# An antibody against an actinomycete acylphosphatase

The surface this antibody Fv covers on an acylphosphatase from Actinomycetota spans charged strands, a protruding loop and the C-terminal tail.

Target: MENNSQDTALIRRRLLISGRVQGVWFRDSCSAQARENGVFGWVRNTPNGAVEAVFEGAPEDVERLIEWSKSGPTHAVVESVEVEIEEHEGLSEFWIK

Starting design: VH: QVQLQESGPGLVAPSQSLSITCTVSGFSLTDYYVNWVRQPPGKGLEWLGMIWGDGRTSYNSALKSRLSISKDNSKSQVFLKMNSLHTDDTARYYCAREDDSDLEYWGQGTTLTVSS VL: DIVLTQSPASLSASVGETVTITCRASGNIYNDLAWYQQKQGKSPQLLVYYASNLADGVPSRFSGSGSGTQYSLKINSLQPEDFGSYYCQHAYVNSITFGGGTKLEIK

Predicted complex (target, then binder):
């Protein structure tokens, strides 16, 4: 029993998700996944056809959402996911921008 | 066609409260974010706050204690309220629709003068 | 909170000149930056979004560029209708920030 051993720093990751990822409900699906996993942040479409997202939360939860992003929703064709490490900002909601 | 139009009292005494209405047409308030921005005479733009399609609100931290934004989706109206007015709240007040992080559609603005 | 610092605060130029206005962000904003033009007595109008994309109807003499923390608006061959004020803007997750503005005046 390790009740007092949890001093897990929350993390923040920025993703750039490329491929056929707009017009396939990616943002809605991402928001639902974030809520299901207790992840905060936001997701948006970019004018150049990508999806950009920020995920904040416990490392395992954020990594799970990053892994989901590599496939995305059923009709998405994800070609790449670029991940950048950022300093945690303390977001407490998930938003579609 | 997307339109926003602000209406307000024009002239208000200090310490009183402001209420400005933004009436929108050409879109549903459940689908888009609406922002309030003000501009004192001869000065720059200052963001005041926003209301999301689902009704969540966010405010400029410097003004947060005095601001309240609400809406009536069925009337296509967004409301800005500001308490405890000072003369430096004199400004032109705008509402604007946010599209993908930018403000493409603005109202004409309405001028508020705070003076005794 | 991201702070946007515009420079210069004011600029005098002649018709036909090329000018550049800069906007520096206090942290990386990943091209999430818009530019607005405001003529005297009018509402702001969107010129550029996502750092470099021209809004509909904006003349090609306007261009936006930059990345990271450094962004610019360039106006080639100034026309009389280009004089006015210019603002950069960044949208956070739950807020919007404007730069302090640049007043472009006829010399």
């Amino acid at each position: 029993m390790e009740n007092n051993s949890q001093d897990t720093a929350l993390i923040r990751r920025r993703l750039l998700i490329s491929g056929r990822v707009q017009g396939v409900w990616f943002r809605d699906s991402c928001s639902a996944q974030a809520r299901e996993n207790g992840v905060f942040g936001w997701v948006r479409n970019t004018p150049n056809g990508a999806v950009e997202a920020v995920f904040e939360g416990a490392p395992e939860d954020v990594e799970r959402l990053i892994e989901w992003s590599k496939s995305g929703p059923t009709h998405a064709v994800v070609e790449s996911v670029e991940v950048e490490i950022e300093e945690h900002e303390g977001l407490s909601e998930f938003w579609i921008k | 066609q997307v339109q926003l139009q602000e209406s307000g009292p024009g002239l208000v005494a200090p310490s009183q409260s402001l209420s400005i209405t933004c009436t929108v047409s050409g879109f549903s308030l459940t689908d888009y974010y609406v922002n309030w921005v003000r501009q004192p005479p001869g000065k720059g733009l200052e963001w005041l706050g926003m209301i999301w399609g689902d009704g969540r609100t966010s405010y400029n931290s410097a003004l947060k204690s005095r601001l309240s934004i609400s809406k009536d989706n069925s009337k296509s109206q967004v409301f800005l309220k500001m308490n405890s007015l000072h003369t430096d709240d004199t400004a032109r007040y705008y509402c604007a629709r946010e599209d993908d992080s930018d403000l493409e559609y603005w109202g004409q603005g309405t001028t508020l003068t705070v003076s005794s | 909170d991201i702070v946007l610092t515009q420079s210069p605060a004011s600029l005098s130029a002649s018709v036909g000149e090329t000018v550049t206005i800069t906007c520096r962000a206090s942290g990386n904003i990943y091209n999430d930056l818009a530019w607005y033009q405001q003529k005297q007595g009018k509402s702001p109008q969107l010129l550029v979004y996502y750092a470099s994309n021209l809004a509909d109807g904006v003349p090609s003499r306007f261009s936006g560029s930059g990345s990271g923390t450094q962004y610019s608006l360039k106006i080639n061959s100034l026309q009389p209708e280009d004089f006015g004020s210019y603002y950069c803007q960044h949208a956070y997750v739950n807020s919007i920030t404007f730069g302090g503005g640049t007043k472009l005046e006829i010399k």

All structures and outcomes here come from computation, not experiment. Numbering runs sequentially along each chain, not by an antibody scheme. Binder residues are marked heavy-chain or light-chain; unmarked residues are the target's.

## The loop around Pro47

Light-chain Asn53, in CDR-L2, only grazes Pro47. Would light-chain Asn53→Phe beat the starting design? Most likely, and by a wide margin. The ring lies against Pro47 and Asn48, probably burying surface the smaller amide left exposed. This becomes the running best.

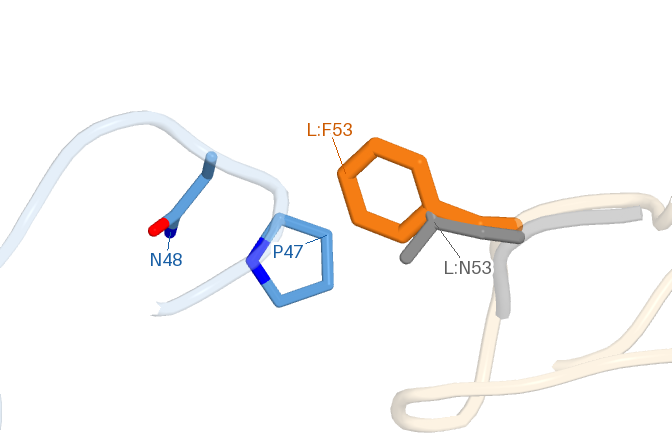
Light-chain Asn53→Phe beside Pro47 and Asn48, with old side chains gray, new ones orange and target residues blue. Dashes in these pictures mark polar contacts in a single prediction; the text goes by what most predictions agree on, which may be fewer bonds.

Light-chain Tyr50 rests on Thr46 and Pro47, next to that new ring. Is predicted binding worse or better with light-chain Tyr50→Phe + Phe53→Asp? Much worse, with no reliable pose. Trading the ring for a charge is a plausible cause, but the lost hydroxyl may also matter.

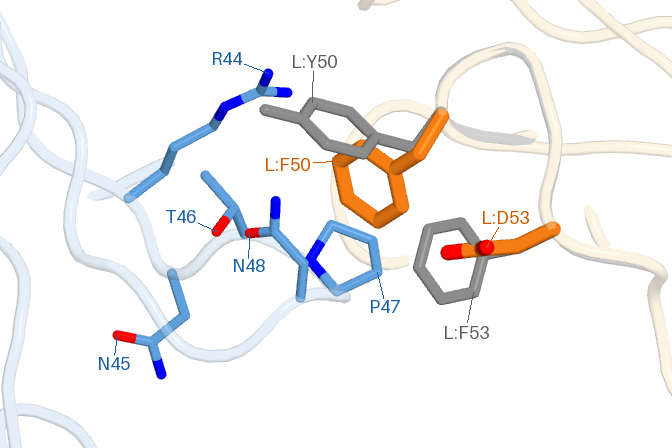
Light-chain Tyr50→Phe + Phe53→Asp, overlaid on the earlier pose near Thr46, Pro47 and Asn48.

How does light-chain Tyr50→Arg alone, at that same Thr46–Pro47 contact, affect the computed favourability of binding? It drops sharply, and the model cannot place the antibody confidently. Arginine probably covers the loop poorly and brings positive charge near Arg44.

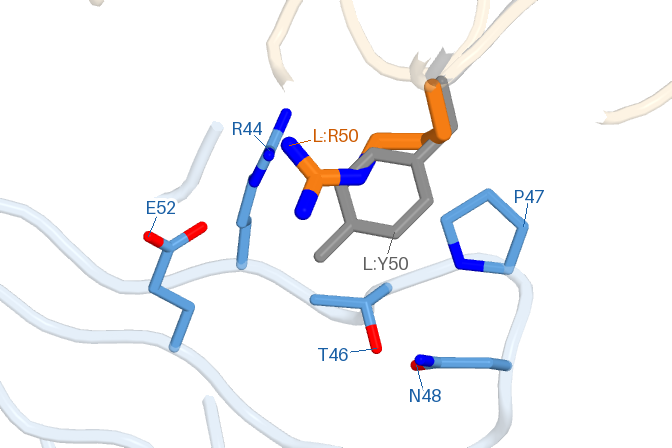
Light-chain Tyr50→Arg, overlaid on the earlier pose near Arg44, Thr46 and Pro47.

## The tail and the strands

Heavy-chain Arg56, in CDR-H2, forms a salt bridge with Glu93 and leans on Trp95. Light-chain Tyr92, in CDR-L3, hydrogen-bonds to Glu89 and touches Leu91. Is heavy-chain Arg56→Leu + light-chain Tyr92→Ala predicted to weaken binding? Yes, greatly, and no dependable pose emerges. Neither new side chain can make the old polar contacts, though their effects cannot be separated here.

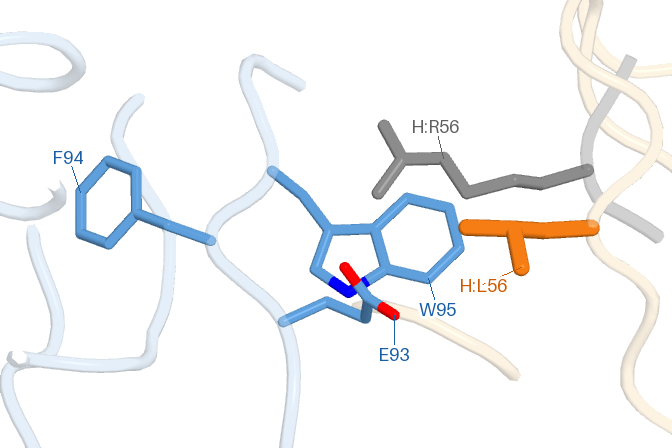
Heavy-chain Arg56→Leu beside Glu93, Phe94 and Trp95.

Light-chain Tyr30, in CDR-L1, lies against Arg14 and hydrogen-bonds to Glu84 and Glu86, while light-chain Tyr50 covers Thr46 and Pro47. How does light-chain Tyr30→Asn + Tyr50→Trp change predicted affinity? Hardly at all, so the running best stays. The asparagine keeps only Arg14, and the tryptophan extends to Asn48. A loss may be offsetting a gain.

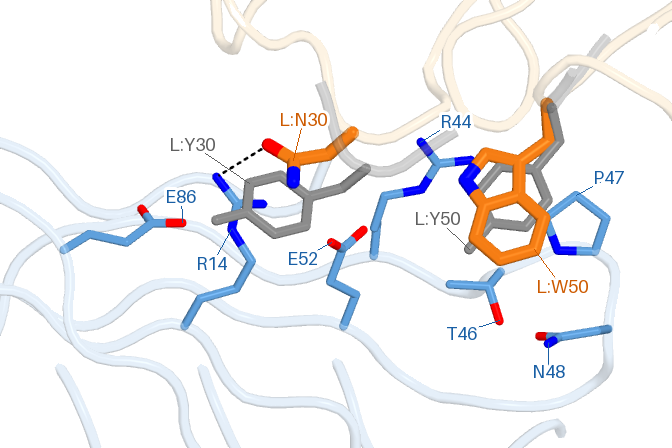
Light-chain Tyr30→Asn + Tyr50→Trp near Arg14, Glu86 and the Thr46–Asn48 loop.

Does heavy-chain Arg56→Tyr, alone at the Glu93 and Trp95 contact, retain, exceed or fall short of the running best's modelled binding? It falls far short, leaving the pose uncertain. A ring could lie against Trp95 but cannot form a salt bridge, which suggests the charge matters.

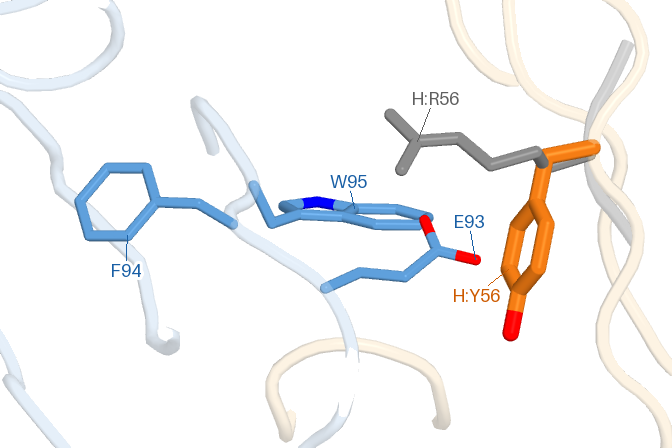
Heavy-chain Arg56→Tyr beside Glu93, Phe94 and Trp95.

Heavy-chain Ser101, in CDR-H3, brushes Arg44 and Lys97. Light-chain Tyr30 meets Arg14, Glu84 and Glu86, and light-chain framework Tyr49 touches Pro47. Would heavy-chain Ser101→Arg + light-chain Tyr30→Leu + Tyr49→Asn beat the running best? Probably not; it falls far behind, without a credible pose. Arginine beside basic residues may be repelled, and the loss of both rings could add to the cost.

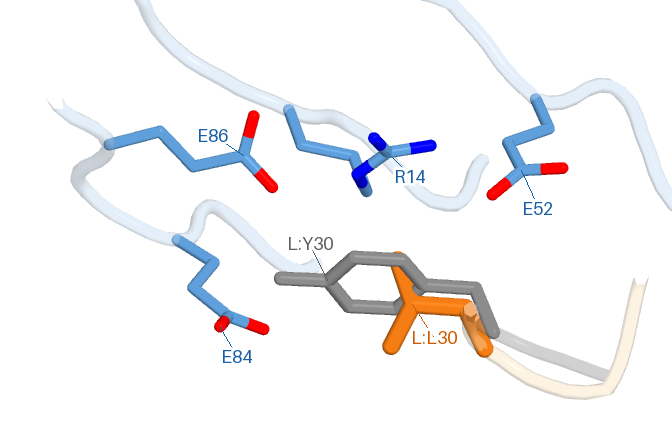
Light-chain Tyr30→Leu, overlaid on the earlier pose near Arg14, Glu84 and Glu86.

## The patch around Arg14 and Arg44

Light-chain Asp32 makes salt bridges with Arg44 and Lys97, close to where light-chain Tyr30 bonds to Glu84 and Glu86. Is predicted binding worse or better with light-chain Tyr30→His + Asp32→Trp? Better, and both replacements are kept. The histidine hydrogen-bonds to Arg14 and Glu86. The tryptophan spreads over Arg44, Thr46 and Pro47 and hydrogen-bonds to Glu52. Lys97 finds new partners in heavy-chain Glu98 and the backbone of light-chain Val93, which may make the aspartate dispensable.

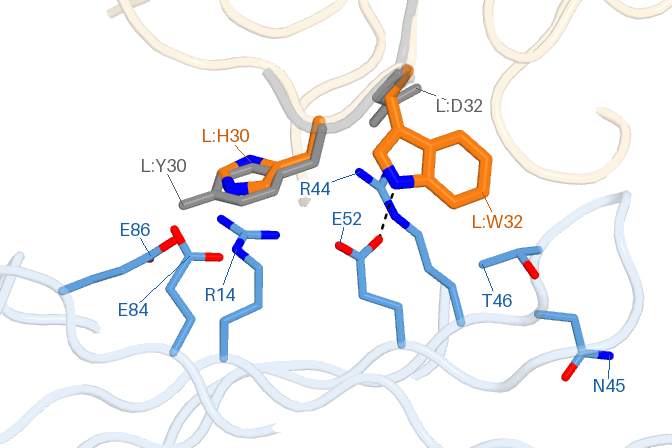
Light-chain Tyr30→His + Asp32→Trp among Arg14, Arg44, Thr46, Glu52 and Glu86.

With those rings now on Arg14 and Arg44, how does light-chain His30→Asn + Trp32→Tyr affect computed binding? It becomes less favourable. The tyrosine keeps Arg44 and the Glu52 hydrogen bond but misses Thr46 and Pro47, and the asparagine scarcely reaches Arg14. The smaller pair seems to cover too little.

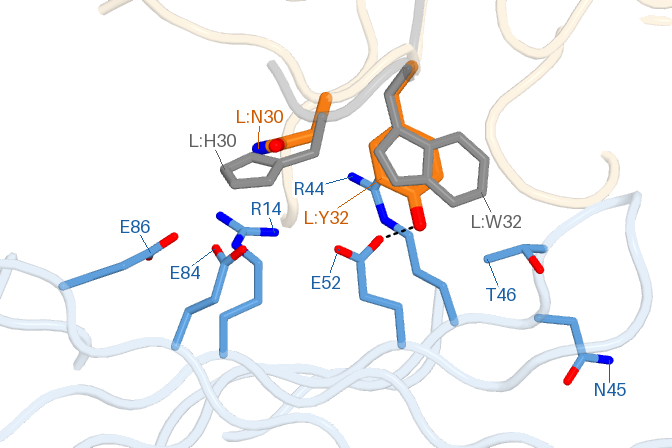
Light-chain His30→Asn + Trp32→Tyr near Arg14, Arg44 and Glu52.

Heavy-chain Tyr33, in CDR-H1, sits against Lys97, and light-chain His30 bonds to Arg14 and Glu86. Should we expect heavy-chain Tyr33→Glu + light-chain His30→Asp to bind more poorly? Yes, that is the prediction. The glutamate makes only glancing contact with Ile96 and Lys97. The aspartate pairs with Arg14 but sits near Glu52, Glu84 and Glu86, whose repulsion may outweigh the salt bridge. A new hydrogen bond from light-chain Tyr92 to Arg12 does not rescue the design.

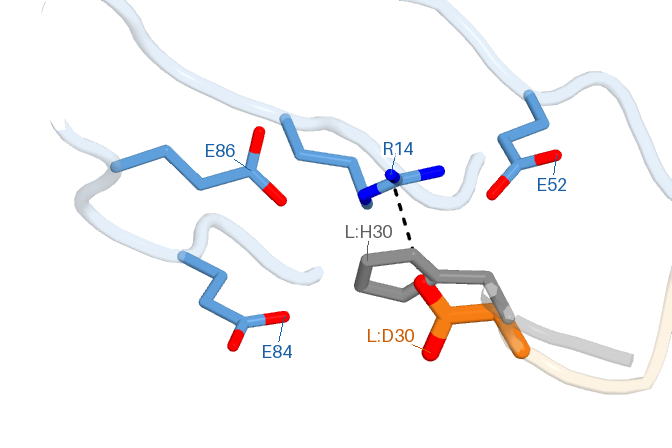
Light-chain His30→Asp among Arg14, Glu52, Glu84 and Glu86.

## Around Trp95 and Lys97

Neither heavy-chain Ser58 nor light-chain Asn94 touches the target consistently. How does heavy-chain Ser58→Ala + light-chain Asn94→Pro change affinity? It probably raises it, and this becomes the running best. The alanine stays out of contact, while the proline settles against Trp95, where heavy-chain Met50 takes over from heavy-chain Trp52. Proline may also stiffen CDR-L3, but neither replacement is tested alone.

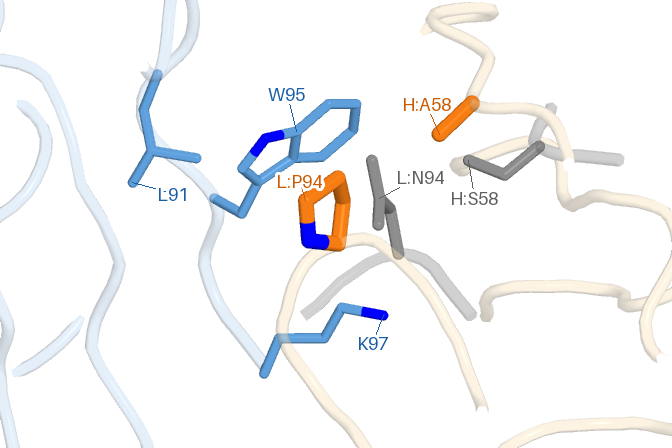
Heavy-chain Ser58→Ala + light-chain Asn94→Pro, with Leu91, Trp95 and Lys97.

Heavy-chain Ser101 now hydrogen-bonds to Arg44, and light-chain Pro94 rests on Trp95. Does heavy-chain Ser101→Asp + light-chain Pro94→Lys retain, exceed or fall short of the running best's predicted binding? It falls short. The aspartate gains salt bridges to Arg44 and Lys97, and the lysine still touches Trp95. However, heavy-chain Tyr33 and Met50 leave Trp95 as heavy-chain Trp52 returns, and heavy-chain Arg56 loses a hydrogen bond to the Phe94 backbone. The looser hold on the tail may cost more than the charges earn.

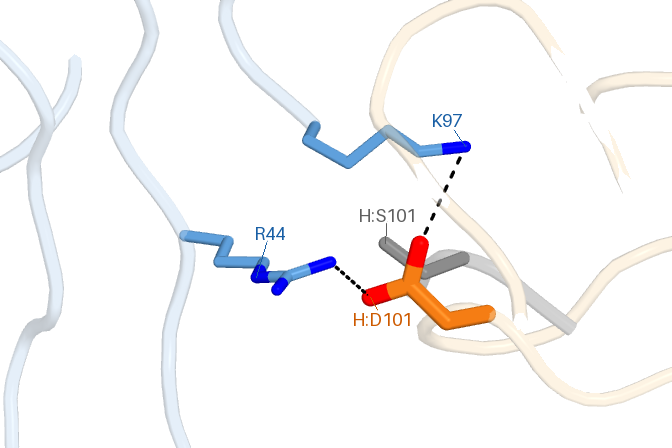
Heavy-chain Ser101→Asp beside Arg44 and Lys97.

## Across both chains

Heavy-chain Arg56 holds Glu93 through Trp95, light-chain His30 touches Arg14, and light-chain Trp32 covers Arg44 through Pro47 plus Glu52. Would heavy-chain Arg56→Tyr + light-chain His30→Gln + Trp32→Glu beat the running best? Probably not; it lands far below, with no trustworthy pose. The heavy-chain replacement was already costly alone, so this says little about the others.

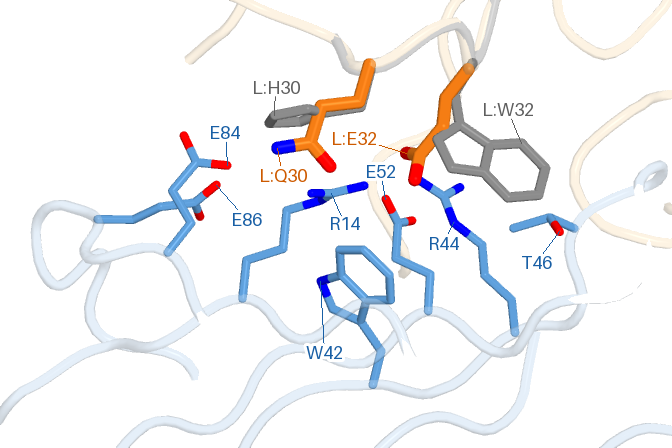
Light-chain His30→Gln + Trp32→Glu, overlaid on the earlier pose near Arg14, Arg44 and Glu52.

Heavy-chain Tyr33 lies along Trp95 through Lys97 and hydrogen-bonds to the Ile96 backbone. Light-chain Trp32 covers Arg44, and light-chain Pro94 meets Trp95. Is modelled binding worse or better with heavy-chain Tyr33→Gln + light-chain Trp32→Arg + Pro94→Tyr? Far worse, and the pose is unresolved. Losing aromatic cover and placing arginine against Arg44 are both plausible causes.

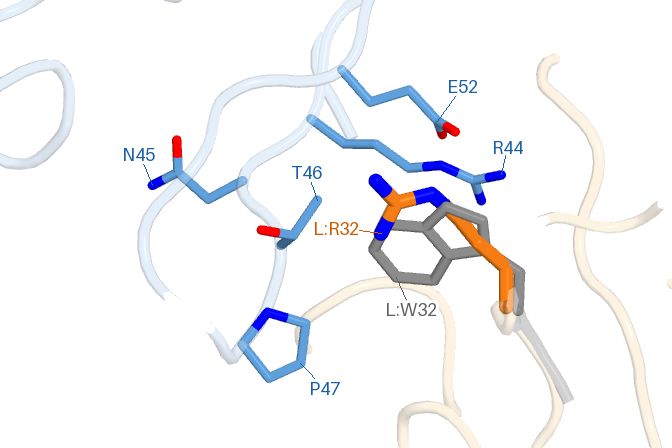
Light-chain Trp32→Arg, overlaid on the earlier pose near Arg44, Thr46 and Glu52.

Heavy-chain Tyr33 bonds to the Ile96 backbone, and heavy-chain Ser101 to Arg44. How does heavy-chain Tyr33→Trp + Ser101→Pro affect the computed favourability of binding? It falls steeply. Both hydrogen bonds disappear: the tryptophan touches Ile96 and Lys97 but not Trp95, and the proline just skims Pro47. A bigger ring seems no substitute for a well-placed hydroxyl, though proline may also distort CDR-H3.

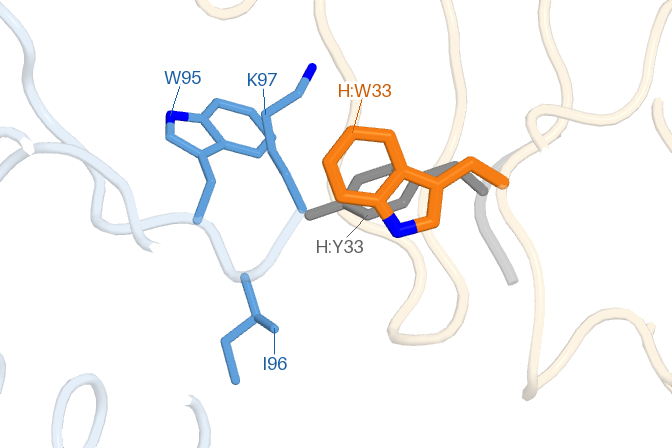
Heavy-chain Tyr33→Trp beside Trp95, Ile96 and Lys97.

Light-chain Tyr49 touches Pro47, light-chain Ala91 hydrogen-bonds to Arg44 through its backbone, and light-chain Tyr92 bonds to Glu89. Is light-chain Tyr49→Arg + Ala91→Val + Tyr92→Asp predicted to weaken binding? No, it is predicted to strengthen it, and all three are kept. The arginine stays on Pro47, the valine grazes Arg44 and Lys97, and the aspartate sits near like-charged Glu89. Elsewhere, heavy-chain Glu98 presses against Lys97 and light-chain Val93 against Arg44, while heavy-chain Ser101 loses its hydrogen bond. These contacts do not clearly explain the gain.

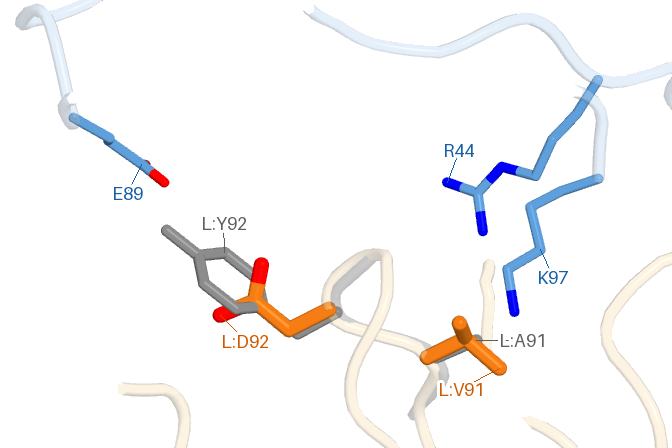
Light-chain Ala91→Val + Tyr92→Asp near Arg44, Glu89 and Lys97.

Heavy-chain Arg56 still grips Glu93 through Trp95, and light-chain Trp32 meets Arg44, Thr46 and Glu52. How does heavy-chain Arg56→Tyr + light-chain Trp32→Asp change affinity? It probably lowers it. The tyrosine hardly reaches Trp95, and the aspartate keeps only Arg44, through a salt bridge that apparently cannot repay the contacts lost at both sites.

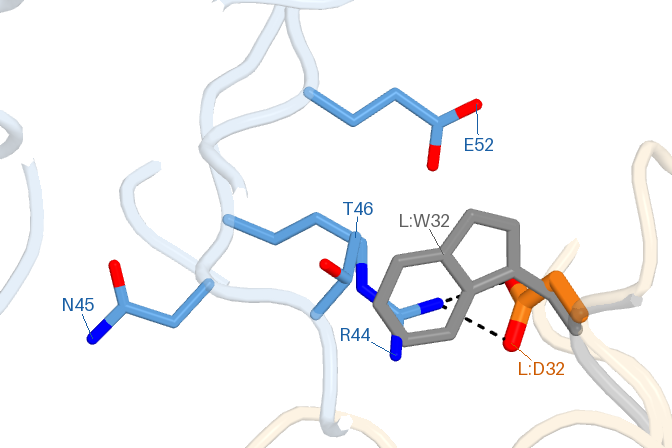
Light-chain Trp32→Asp beside Arg44, Thr46 and Glu52.

## What this surface asks of a binder

The best design overall carries heavy-chain Ser58→Ala and light-chain Tyr30→His + Asp32→Trp + Tyr49→Arg + Asn53→Phe + Ala91→Val + Tyr92→Asp + Asn94→Pro. It is predicted to bind far better than the start, with a confidently modelled interface.

Final design: VH: QVQLQESGPGLVAPSQSLSITCTVSGFSLTDYYVNWVRQPPGKGLEWLGMIWGDGRTAYNSALKSRLSISKDNSKSQVFLKMNSLHTDDTARYYCAREDDSDLEYWGQGTTLTVSS VL: DIVLTQSPASLSASVGETVTITCRASGNIHNWLAWYQQKQGKSPQLLVRYASFLADGVPSRFSGSGSGTQYSLKINSLQPEDFGSYYCQHVDVPSITFGGGTKLEIK

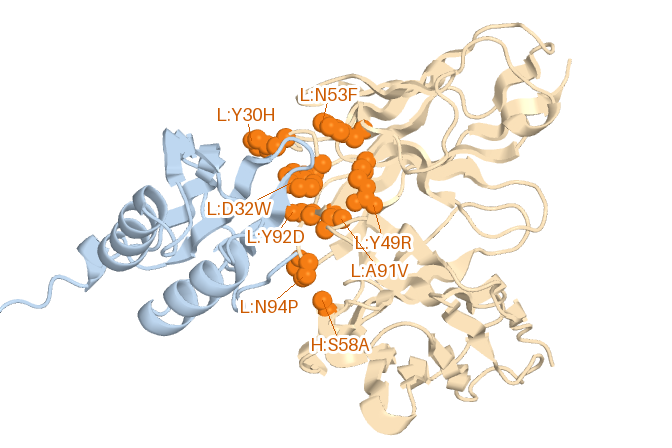
The final complex, with the target pale blue, the binder pale orange and side chains that differ from the start as orange spheres.

The predictions favor aromatic cover on the Thr46–Asn48 loop: phenylalanine at light-chain 53 and tyrosine, or perhaps tryptophan, at light-chain 50. On the strands they favor rings that also hydrogen-bond, with light-chain Trp32 over Arg44 and Glu52, and light-chain His30 between Arg14 and its acidic neighbours.

Along the tail, they favor heavy-chain Arg56 pairing with Glu93, heavy-chain Tyr33 bonding to the Ile96 backbone, and nonpolar contact with Trp95 from heavy-chain Met50 and light-chain Val93 and Pro94. Heavy-chain Glu98 and Asp100, never varied, supply salt bridges to Lys97 and Arg27.

They disfavor removing heavy-chain Arg56 or putting arginine at light-chain 50. With less certainty, because the replacements come in groups, they also disfavor trading the rings at heavy-chain 33 or light-chain 30, 32 and 53 for charged side chains. Where the target's acids and bases lie this close together, a new salt bridge does not reliably improve predicted binding.